# Editing a minibinder against ribosomal protein uL16

The target is the eukaryotic large ribosomal subunit protein uL16.

Target sequence: MGRRPARCYRYCKNKPYIKSRYCRGVPDAKIRIFDLGRKKASTDEFPLCVHLISLEKEQLSSEAIEAGRISCNKYISKTGGKDSFHMRVRVHPWHVLRINKMLSCAGADRLQTGMRGAFGKPMGTVARVNIGQIIFSIRTRDNMLANVVEALRRSSYKFPGRQKIVVSKKWGFTAYNREAYQKLKADGRLMNDGANVKVITNHGTLAQYAKDIAAAN

Starting binder sequence: GDERIARILRGFFREFLDFYLENDLDDDDFDEFFNKYMSLKAYFMSDDRDDRELRRKIRSYRRLLRRLARKYGIDERALRELFRYLRELEQ

Every structure and outcome here is computed, and none comes from a binding measurement.

## 1. What happens with tryptophan in place of the binder's Asp27, serine in place of Asn35 and leucine in place of Arg49?

Binding is predicted to weaken sharply, leaving no reliable binding mode. Asp27 had a hydrogen bond to target Ser71 and a salt bridge to target Arg154, while the other edited residues made little contact. Losing that acid is a plausible cause, though this step does not isolate it.

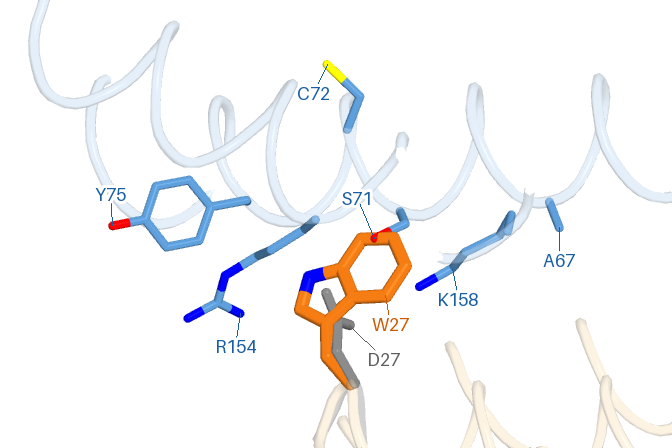
Tryptophan (orange) in place of binder Asp27 (gray), overlaid on the earlier pose, with target residues including Ser71, Arg154 and Lys158 in blue. Throughout, dashed lines are the polar contacts of just the one model drawn; the text counts only contacts that most of the models share.

## 2. What does alanine in place of the binder's Met45 do?

This edit alone is expected to reduce affinity greatly. From helix 2, Met45 nestles against target Tyr9, Leu97 and Met123. Alanine is probably too short to fill that hydrophobic patch, and the binder's placement becomes uncertain.

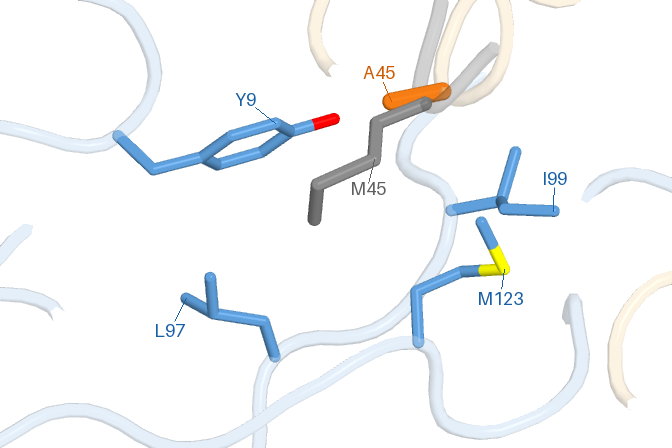
Alanine in place of binder Met45, overlaid on the earlier pose beside target Tyr9, Leu97, Ile99 and Met123.

## 3. How does the binder fare with glutamine in place of Tyr37 and leucine in place of Asp47?

Predicted binding is far weaker, with no dependable pose. Tyr37 had hydrogen-bonded to target Glu63, and the loop residue Asp47 to the backbone of target Met102. Either loss could matter.

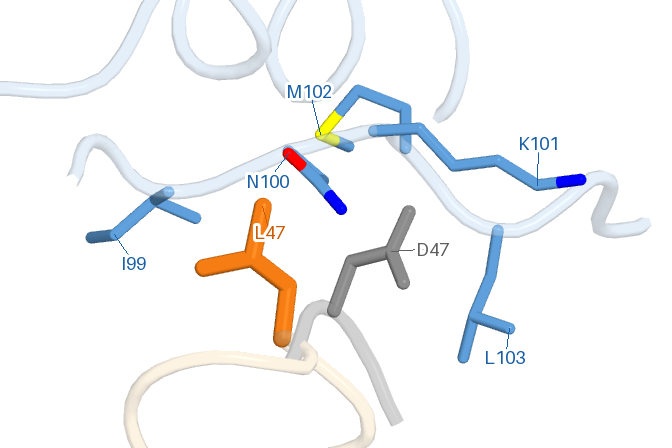
Leucine in place of binder Asp47, superimposed on the earlier pose near target Lys101 and Met102.

## 4. What about glutamate in place of the binder's Asp24 and serine in place of Met45?

The pair is predicted to weaken binding severely, and the complex cannot be modelled with confidence. Glutamate retains the charge that paired Asp24 with target Lys74 and Lys78. Given step 2, the small, polar serine is the likelier cause.

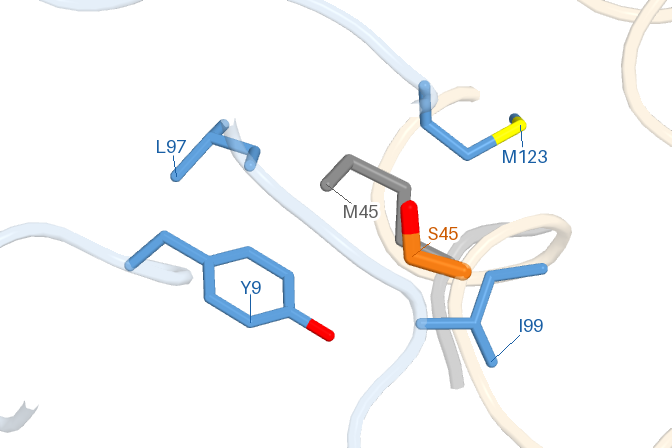
Serine in place of binder Met45, overlaid on the earlier pose with target Tyr9, Leu97 and Met123.

## 5. What follows from lysine in place of the binder's Asp2, aspartate in place of Asn35 and serine in place of Met45?

Expected affinity falls steeply, and no trustworthy pose emerges. Asp2 had rested against target Ile99 and Met123. Any of these edits may contribute, but shortening Met45 is again a suspect.

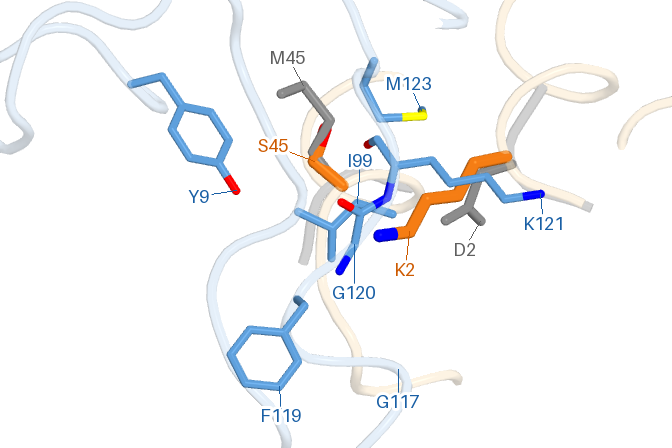
Serine in place of binder Met45 and lysine in place of Asp2, overlaid on the earlier pose near target Tyr9, Ile99, Lys121 and Met123.

## 6. What if the binder has alanine in place of both Arg10 and Arg14, and threonine in place of Tyr37?

These edits are expected to reduce affinity greatly, leaving the pose unresolved. Removing the arginines might ease repulsion from target Lys30, but any benefit is outweighed. As in step 3, Tyr37 is gone, and threonine may not reach target Glu63.

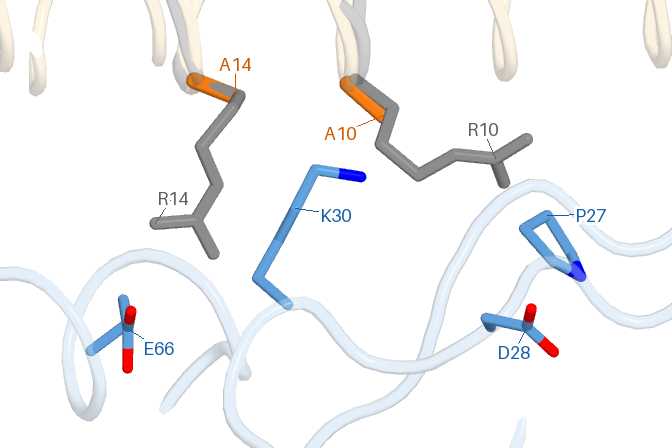
Alanine in place of binder Arg10 and Arg14, superimposed on the earlier pose near target Pro27, Asp28, Lys30 and Glu66.

## 7. What does arginine in place of the binder's Asn35 do?

It is predicted to strengthen binding, and this design becomes the running best. Asn35, on helix 2, only grazed the target's N-terminal loop, whereas arginine lies against target Arg3 and Arg4. Its longer reach seems to add enough contact to offset the like charges.

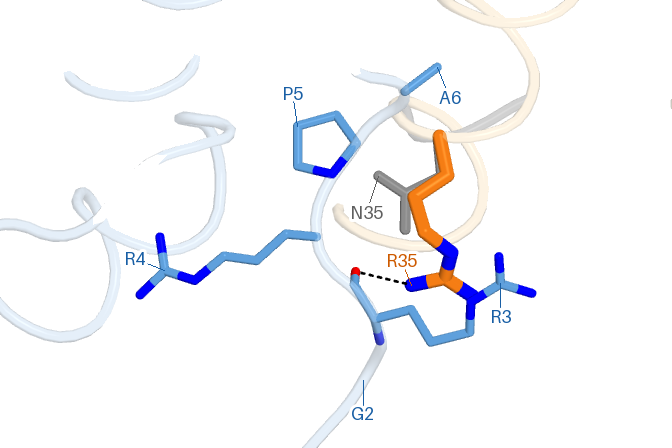
Arginine in place of binder Asn35, beside target Arg3, Arg4 and Pro5.

## 8. How does aspartate in place of the binder's Phe13 fare?

Predicted affinity drops heavily, with no convincing placement for the binder. The ring of Phe13, on helix 1, had leaned on target Lys30 and Glu63. Aspartate offers much less surface and may also repel that glutamate.

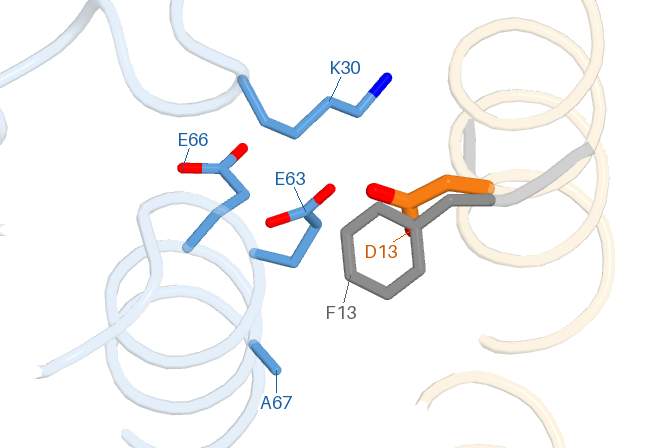
Aspartate in place of binder Phe13, overlaid on the earlier pose with target Lys30, Glu63 and Glu66.

## 9. What comes of asparagine in place of the binder's Lys41?

Predicted binding is essentially unchanged, and the edit is not kept. This helix 2 position trades a salt bridge with target Glu63 for a hydrogen bond to target Tyr9, apparently an even exchange.

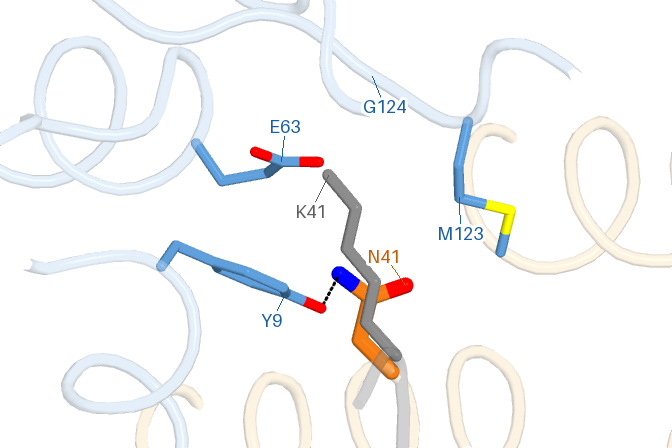
Asparagine in place of binder Lys41, near target Tyr9, Glu63 and Met123.

## 10. What about asparagine in place of the binder's Asp2, lysine in place of Phe13 and alanine in place of Asp48?

Together they are predicted to weaken binding greatly, and the pose is unreliable. Asp2 had touched target Ile99, while Asp48 had no lasting partner. Designs with either charge at position 13 have now fared poorly, suggesting that the ring itself matters, although the accompanying edits cloud this case.

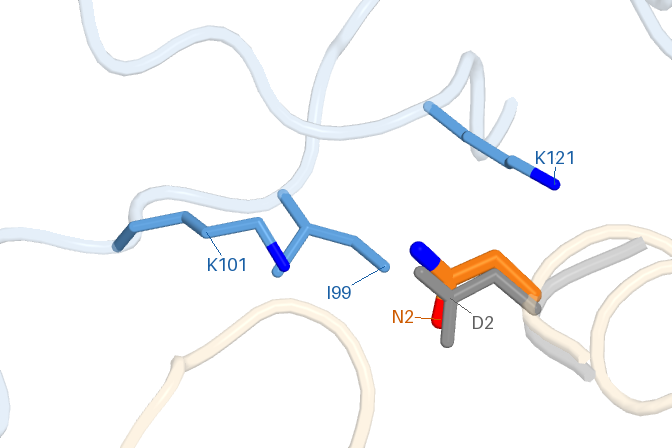
Asparagine in place of binder Asp2, superimposed on the earlier pose near target Ile99, Lys101 and Lys121.

## 11. How does the binder respond to glutamate in place of Asp27 and valine in place of Phe30?

A large loss of affinity is expected, with no credible binding mode. In the running best, Asp27 hydrogen-bonds to target Ser71 and pairs with target Lys158, while Phe30 covers target Ala67, Ser71 and Lys158. The longer acid may fit poorly, or valine may leave a gap.

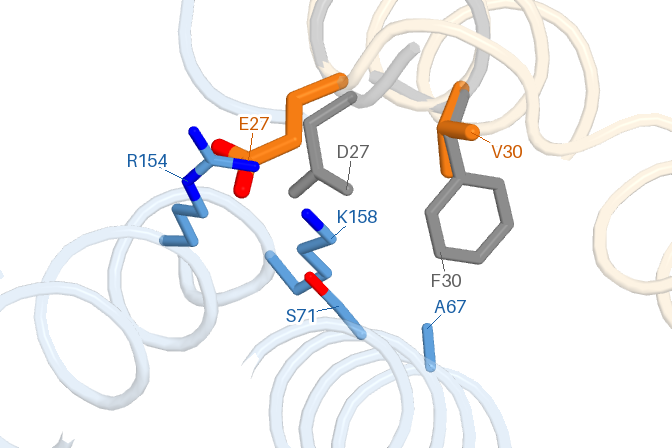
Glutamate in place of binder Asp27 and valine in place of Phe30, overlaid on the earlier pose with target Ala67, Ser71, Arg154 and Lys158.

## 12. What happens with serine in place of the binder's Gly1 and isoleucine in place of Leu25?

The pair is expected to enhance affinity, and both edits join the running best. Position 1 still has no stable partner, and loop position 25 keeps its backbone hydrogen bond to target Lys74. Binder Lys41 gains contact with target Glu63, but the contacts do not clearly explain the improvement.

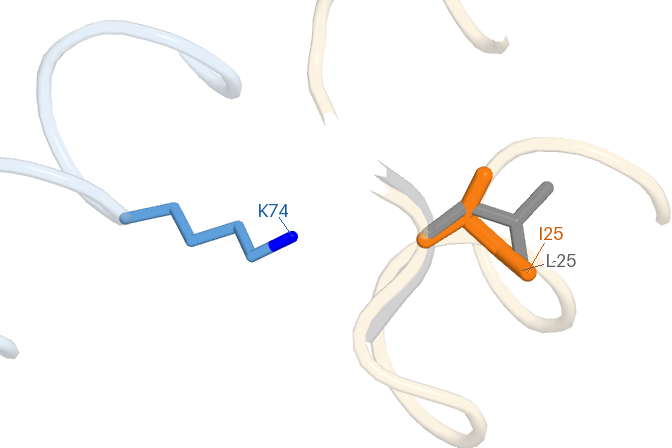
Isoleucine in place of binder Leu25, beside target Lys74.

## 13. What follows from serine in place of the binder's Arg10, asparagine in place of Asp31 and glutamate in place of Asp47?

Binding is predicted to strengthen, so all three are carried forward. Ser10 adds a hydrogen bond to target Lys30 and removes a positive charge beside it. Asn31 exchanges a salt bridge with target Lys158 for a hydrogen bond, and Glu47 stays against target Lys101. Serine offers an appealing explanation, but the credit belongs to the set.

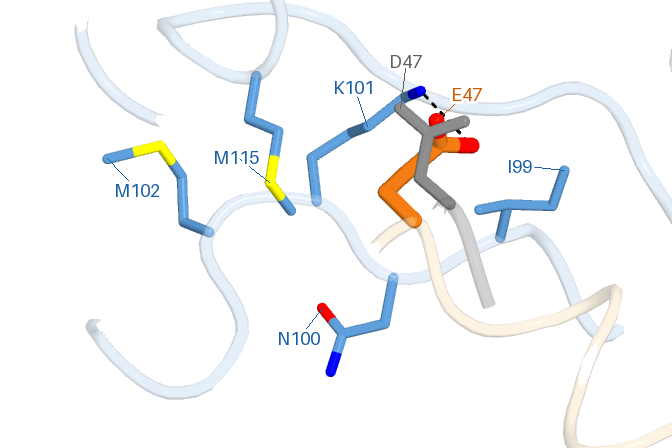
Glutamate in place of binder Asp47, near target Lys101, Met102 and Met115.

## 14. What if the binder has glutamate in place of Arg14 and methionine in place of both Leu17 and Glu88?

The combination is expected to reduce affinity and is set aside. Glu14 replaces a like-charge encounter with target Arg32 by a salt bridge to target Lys30, Met17 settles against target Ile70, and position 88 makes no regular contact. However, binder Phe34 loses target Pro5, and binder Arg35 loses its hydrogen bond to the backbone of target Arg3. Those losses may outweigh the local gains.

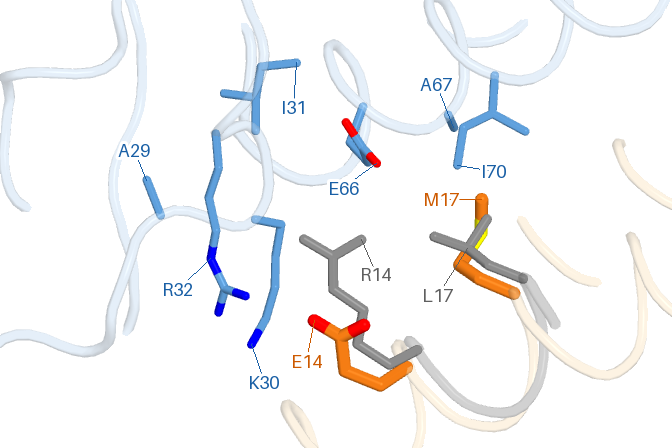
Glutamate in place of binder Arg14 and methionine in place of Leu17, near target Lys30, Arg32, Glu66 and Ile70.

## 15. What comes of glutamine in place of the binder's Leu21, tyrosine in place of Arg35 and methionine in place of Lys41?

They are predicted to weaken binding sharply. Gln21 still meets target Ile70, though with a more polar side chain. Tyr35 hydrogen-bonds to the target backbone at Tyr157 instead of Arg3. Target Glu63 loses both its salt bridge with binder position 41 and its hydrogen bond from binder Tyr37, possibly leaving its charge poorly satisfied. Binder Phe34 also loses target Pro5.

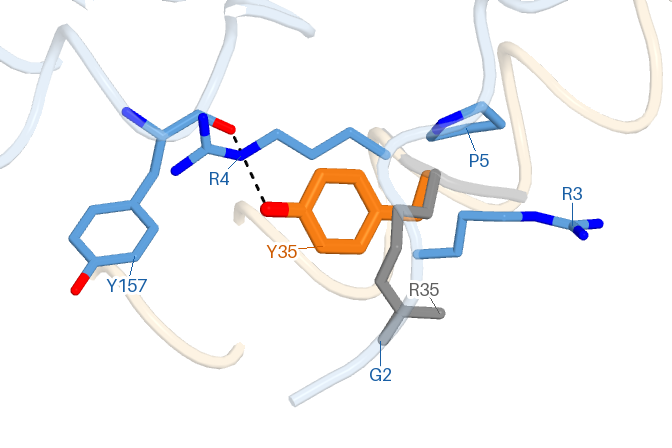
Tyrosine in place of binder Arg35, with target Arg3, Arg4, Pro5 and Tyr157.

## 16. What does proline in place of the binder's Asp51 do?

Expected affinity stays about level, and the running best stands. Neither residue engages the target consistently from this helix 3 position. A new contact between binder Ala6 and target Met123 brings no evident benefit.

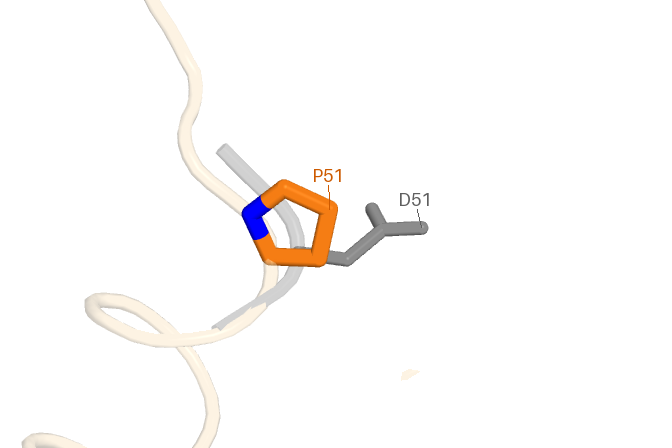
Proline in place of binder Asp51, with no target residue near enough to show.

## What does this target want from a binder?

The overall best design comes from step 13 and also carries the edits of steps 7 and 12. It is predicted to bind far more strongly than the start, through a confidently modelled interface.

Final binder sequence: SDERIARILSGFFREFLDFYLENDIDDDDFNEFFRKYMSLKAYFMSEDRDDRELRRKIRSYRRLLRRLARKYGIDERALRELFRYLRELEQ

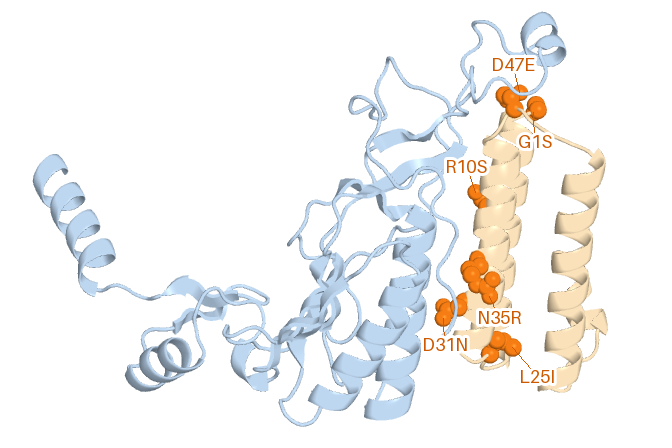
The final complex, with the target pale blue, the binder pale orange and side chains that differ from the start as orange spheres.

The predictions most clearly favor large hydrophobic side chains at binder positions 45 and 13: methionine against target Tyr9, Leu97 and Met123, and phenylalanine against target Lys30 and Glu63. They also favor arginine over asparagine at binder position 35, along the target's N-terminal loop.

Grouped edits give less direct support for keeping the binder's short acid Asp27 and aromatic Phe30 near target Ser71 and Lys158, and its Tyr37 as a hydrogen-bond partner for target Glu63. Neutral polar side chains at binder positions 10 and 31 appear to suit the neighboring target lysines. The final model also sets binder Phe34 against target Pro5, Ala64 and Ala67, and binder Asp24 beside target Lys74 and Lys78, though neither is tested alone.

The predictions argue against shrinking binder Met45, putting a charge at binder position 13 and, more tentatively, stripping target Glu63 of its polar partners. They favor judging any new salt bridge together with the contacts lost elsewhere.